# Side-chain swaps in a minibinder against methyltransferase-like protein 27

The target is methyltransferase-like protein 27 from Diadema, possibly a single domain of it.

Target sequence: MYEQTGAFVSTCVSPSAKHVEMPALDIIQVQKAYDSWSETYDEDNNKAGYNGPRVGAEKLLELLPGEGSKILDCPCGTGQAAREVKKLDINKTITGVDISEKSLALAKRTGLFDSLHKCDIMKDRLPFDDDTFDAILCVGGFIRSHLNQDVFPEFHRVVKPGGVIVIVMREQYLYTAPEFRGGRLDCAIVQGVEDGKFDYLYRQQFPRHIQDHEGVAFAIRVK

Starting minibinder: MSRRRRRRRRRRTLRVVLQMLASQPGPNAYENQMAIFERTRPLFTPDEQEELLDHIRELARRRR

The two are predicted to dock like this:
Amino acid sequence: MYEQTGAFVSTCVSPSAKHVEMPALDIIQVQKAYDSWSETYDEDNNKAGYNGPRVGAEKLLELLPGEGSKILDCPCGTGQAAREVKKLDINKTITGVDISEKSLALAKRTGLFDSLHKCDIMKDRLPFDDDTFDAILCVGGFIRSHLNQDVFPEFHRVVKPGGVIVIVMREQYLYTAPEFRGGRLDCAIVQGVEDGKFDYLYRQQFPRHIQDHEGVAFAIRVK
Amino acid sequence: MSRRRRRRRRRRTLRVVLQMLASQPGPNAYENQMAIFERTRPLFTPDEQEELLDHIRELARRRR
């Protein structure tokens, strides 16, 4: 599995769908990124069907002014989403946060980040002041036993009023994962709107988030 | 908070829920729509709850 570069991506995201297996698959994908760090690796990964980072970056930048935005990449992983942001606008400043020291070491090597921080996003206060960022980009964090809507108070705290939050996830988790199914994520957004904390912008499906699996992008404005 | 301000907020929240109901894809759309309705109904008046249910029924008709 680990040595199956092209087939690995297909196999790792197949319907076997155990959340414990998904974290292990994410680690193996990090090792592959480490071993083959290059623009060719990023392009080959996109052709092989991991498009969540690109779609997330595109959606985020549609919502941001063209100059000087501060973005939190949360969780940043090895920097795939940050790379897509920089491809579209080199002048964005990007701060990364992740729980994994291995991921952060790889992210540091990219040179894409203004700063990197280790944080357990679900348990700890984010290591930033109120109203620090113009946006959060959260790609691939909303997975069973990883991030869920309990991060919203901290996301709201660190994003400026008028700023945006873009969340990109595998769509099937909205209907299968205990944290999200039964409209739980949608209703957490509704509660944020009712509480006066968010404006809801959209929810959009897109093909090939990873392999042939559909993705979904949520966009929320902080009030 | 004034009555006018509360009504405006609730109307905005209602529009968000209507939009989210329309966004539920696939063979489980009705189940998901009803779950969203049941979770959000305490926010709304009886007339607004009927508006949500009418929307779910309309969406179900369109799937035929």

All structures and binding effects described here are computed, not measured.

## 1. R10M/R12M

R10M/R12M comes out behind the starting design in the prediction. In the binder's first helix, Arg10 only grazes target Glu194, and Arg12 lies near the like-charged target Lys223. Met10 finds no stable partner, while Met12 just brushes target Asp199. Removing a possible repulsion might be expected to help, so the contacts leave this loss unexplained.

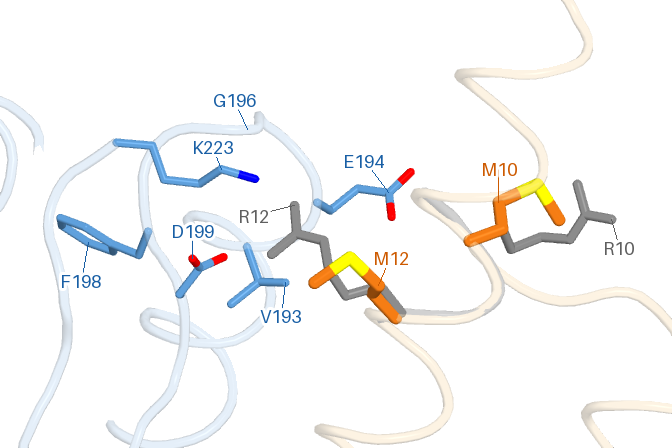
R10M/R12M near target Glu194, Asp199 and Lys223, with old side chains gray, new ones orange and target residues blue. Here and below, any dashes link polar atoms that lie close in one sampled model; some don't hold up in repeat predictions, and the text doesn't count them.

## 2. A35V

A35V is predicted to diminish binding sharply. Valine, like alanine, rests against the target's Gly182 loop from the second helix, but binder Ile36 loses target Cys187 and binder Arg39 shifts from target Arg184 toward Gly182. Branching so near the backbone may unsettle how this helix sits.

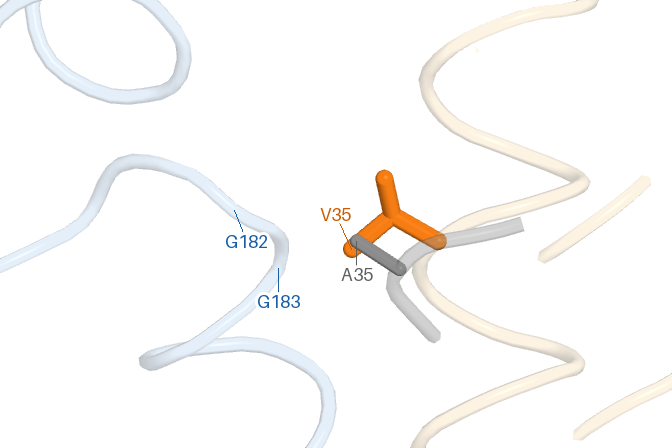
A35V beside target Gly182 and Gly183.

## 3. Q19T

With Q19T, predicted binding is essentially unchanged. Glutamine and the shorter threonine both lean from the first helix onto Tyr200, in a target strand, suggesting that this contact needs little reach. The starting design remains the incumbent.

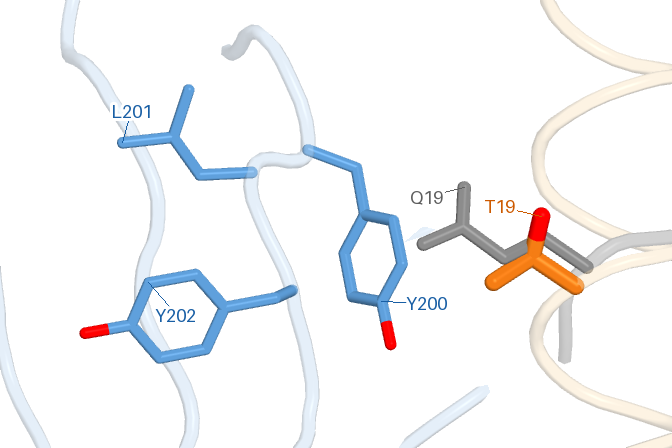
Q19T beside target Tyr200, Leu201 and Tyr202.

## 4. R9H/Q19K

R9H/Q19K draws level with the incumbent in the prediction. His9, in the first helix, preserves arginine's contact with target Glu194 and the hydrogen bond to its backbone. Lys19 stays against target Tyr200 and adds a hydrogen bond to the backbone of target Leu201. Neither swap is kept.

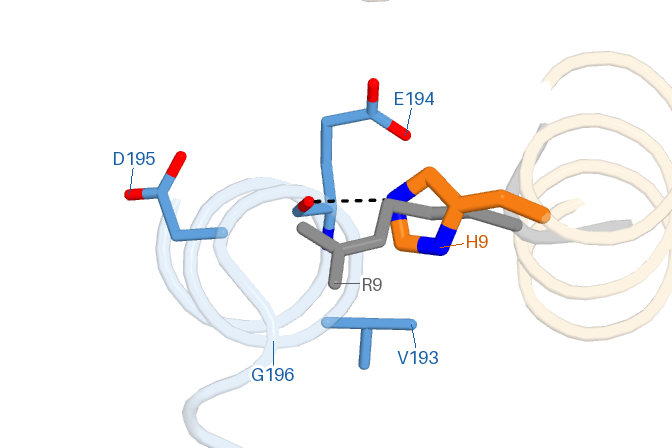
R9H near target Val193 and Glu194.

## 5. L43K

L43K yields a predicted gain and becomes the incumbent. Leu43, in the second helix, lies against target Glu194 but cannot pair with its charge. Lysine retains that contact, forms a salt bridge and hydrogen-bonds to target Gln191. These polar links probably outweigh the loss of binder Thr13's hydrogen bond to Glu194 and binder Thr40's contact with target Val190.

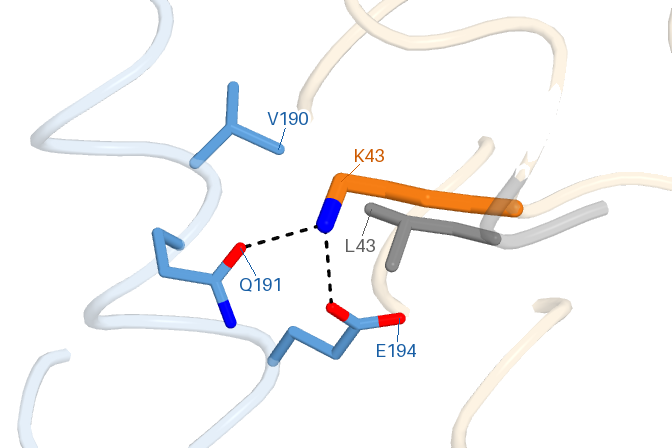
L43K beside target Val190, Gln191 and Glu194.

## 6. N32Y

Predicted binding is stronger with N32Y, which is carried forward alongside L43K. From the second helix, Asn32 reaches only target Tyr175. Tyrosine spreads across target Leu174, Tyr175, Gly183 and Asp186, and hydrogen-bonds to Asp186. A broad ring with a polar tip appears well matched to this partly hydrophobic, partly acidic patch.

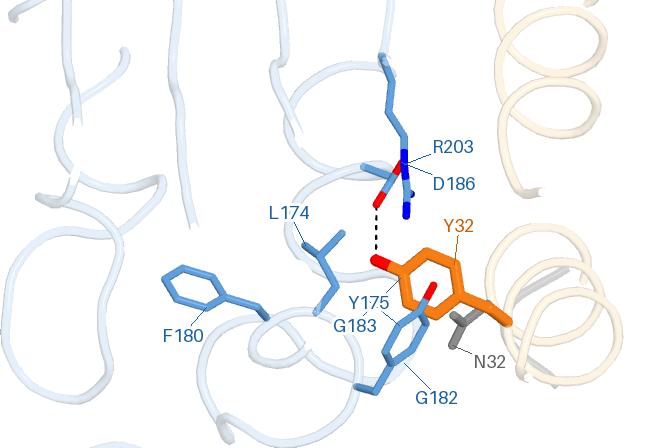
N32Y among target Leu174, Tyr175, Gly183 and Asp186.

## 7. Y32I

Y32I brings a large predicted loss. Isoleucine touches only target Tyr175, giving up Leu174, Gly183 and Asp186, along with the hydrogen bond. Hydrophobicity alone seems insufficient: like asparagine, isoleucine lacks the ring's reach.

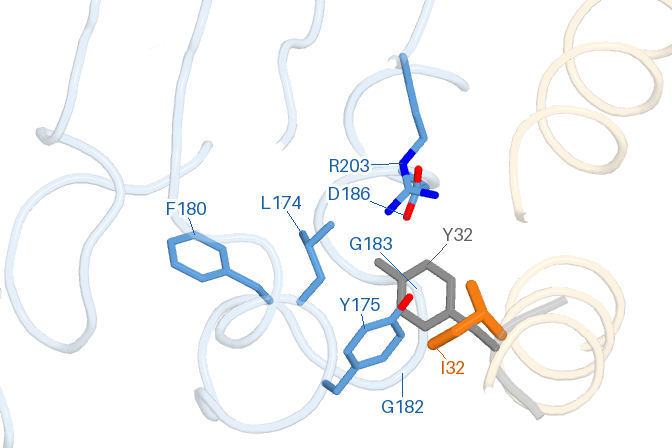
Y32I among target Leu174, Tyr175, Gly183 and Asp186.

## 8. S23A

S23A is expected neither to help nor to hurt, and is not kept. At the end of the first helix, both serine and alanine sit against target Arg203, so the hydroxyl appears dispensable. A new hydrogen bond from binder Met20's backbone to Arg203 brings no evident benefit.

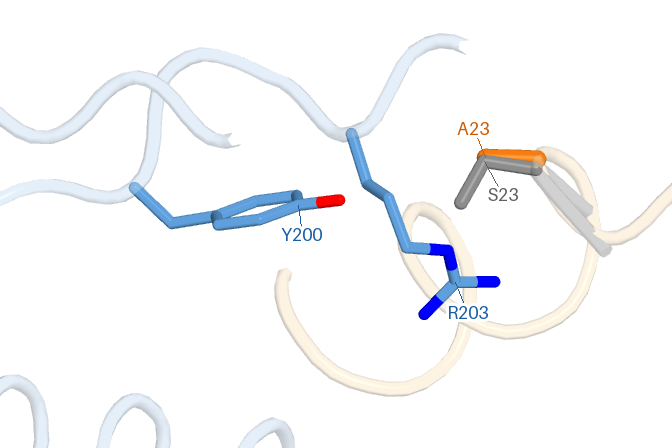
S23A near target Tyr200 and Arg203.

## 9. A35N

A35N leaves predicted binding about where it was, and alanine stays. Asparagine maintains the contact with target Gly182. Since this larger residue is tolerated, valine's earlier setback more plausibly reflects its branched shape than its size, although the two were tried on different incumbents.

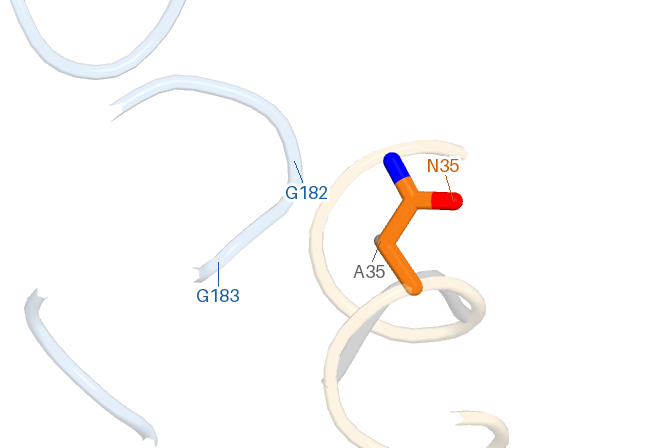
A35N beside target Gly182 and Gly183.

## 10. R12F/V16L

R12F/V16L falls far behind in the prediction. In the incumbent, Arg12 hydrogen-bonds to the backbone of target Val193; phenylalanine merely rests against that residue. Leu16, also in the first helix, keeps valine's contacts with target Val193 and Tyr200 and adds Val190. However, binder Val17 and Lys43 lose Val190, and binder Ile36 loses target Cys187. The extra bulk may displace these neighbors, but neither swap can be blamed individually.

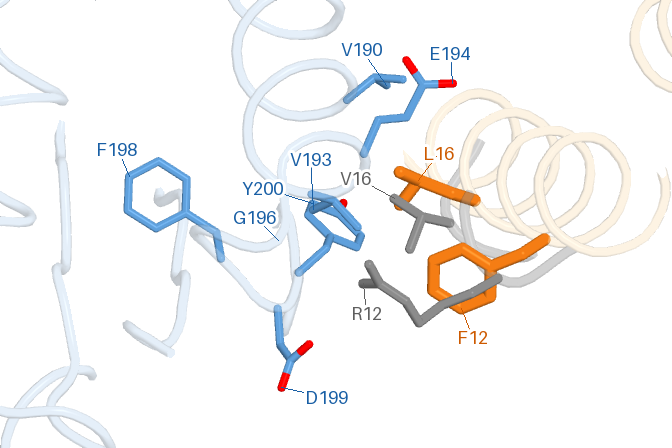
R12F/V16L near target Val190, Val193 and Tyr200.

## 11. Q19M

Q19M makes no appreciable difference to predicted binding and is set aside. Methionine remains against target Tyr200 but gives up the hydrogen bond that Gln19 makes, in this incumbent, to target Leu201's backbone. That bond apparently contributes little, consistent with the earlier lysine candidate.

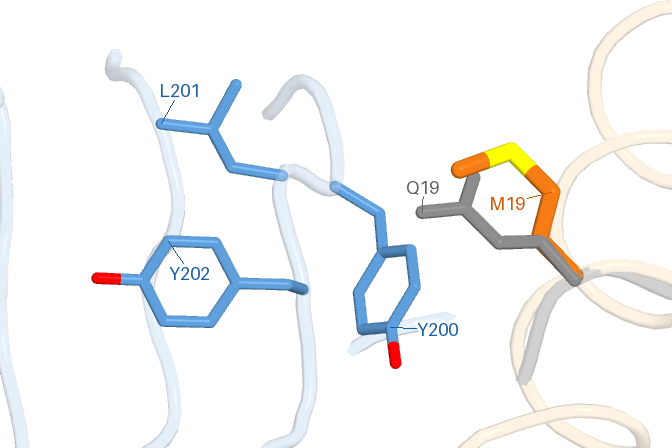
Q19M beside target Tyr200 and Leu201.

## 12. M20H

Predicted binding is much weaker with M20H. Met20 extends from the first helix between target Asp186, Ile189, Val190 and Tyr200. Histidine touches only target Tyr200 and Tyr202, and the binder shifts, with its Arg6 and Arg10 forming salt bridges to target Glu194. A rigid, polar ring probably cannot fill this largely hydrophobic site as flexible methionine does.

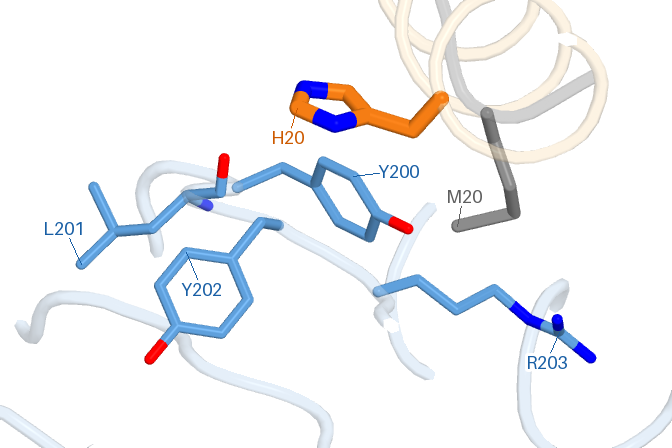
M20H near target Tyr200 and Tyr202, with the old binder overlaid on the new pose.

## 13. V16L/M20K

V16L/M20K is expected to hurt badly. The binder moves, and neither new side chain holds a lasting target contact. Position 16 loses target Val193 and Tyr200, position 20 vacates its site, and binder Val17 and Gln19 also disengage. The cost of burying lysine's charge is a plausible cause, though V16L may contribute.

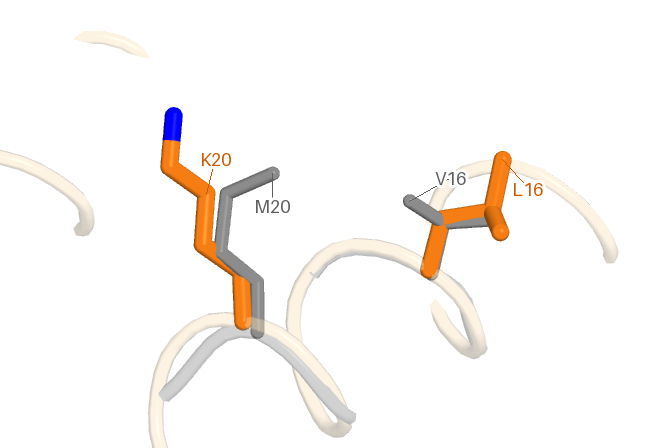
V16L/M20K, with the old binder overlaid on the new pose and no target residue close enough to draw.

## 14. K43N

K43N is predicted to diminish binding. Lysine touches target Val190, hydrogen-bonds to target Gln191 and pairs with target Glu194, whereas the short, neutral asparagine sustains none of these links. Together with the leucine comparison, this suggests that the position benefits from both length and positive charge.

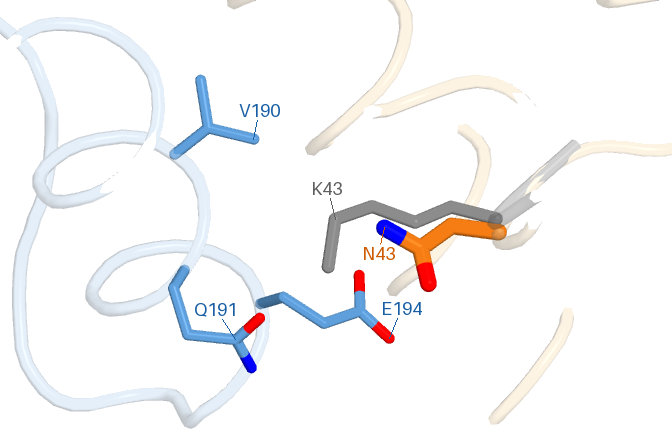
K43N beside target Val190, Gln191 and Glu194.

## 15. T13V/P25K

T13V/P25K comes out ahead in the prediction and replaces the incumbent. Thr13, in the first helix, only skims target Val190, Val193 and Glu194, while valine settles against Glu194. In the loop between the helices, Pro25 touches target Gln205; Lys25 hydrogen-bonds to it through the backbone. Neighboring binder Gln24 gains hydrogen bonds to target Glu171 and Tyr175. Removing proline may free the loop to make these links, but the swaps' separate contributions are unknown.

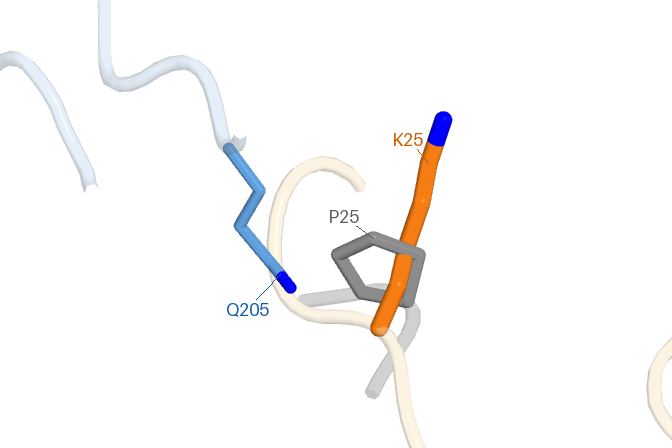
P25K beside target Gln205.

## Final design

The best candidate carries T13V/P25K/N32Y/L43K. Its predicted binding is far stronger than that of the starting design, and its interface is modelled with confidence.

Final sequence: MSRRRRRRRRRRVLRVVLQMLASQKGPNAYEYQMAIFERTRPKFTPDEQEELLDHIRELARRRR

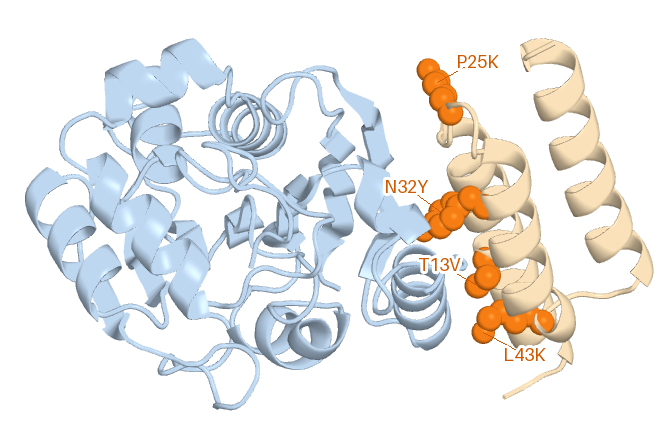
The final complex, with the target pale blue, the binder pale orange and side chains that differ from the start as orange spheres.

## What the target wants

The predictions favor an interface carried by binder positions 20, 32 and 43. Position 20 suits a flexible hydrophobic chain such as methionine, nestled among target Ile189, Val190 and Tyr200. Position 32 suits tyrosine, which covers target Leu174 and Tyr175 while bonding to Asp186. Position 43 suits a long, positive side chain that reaches target Gln191 and Glu194. Val13 and Lys25 are favored as a pair, while positions 19 and 23 tolerate the alternatives tried.

The predictions argue against histidine at position 20, shorter side chains at 32 or 43, and valine at 35, where alanine and asparagine both fit. Lysine at 20, leucine at 16 and hydrophobic replacements for Arg10 or Arg12 also warrant caution, although their predicted losses arise only in paired swaps.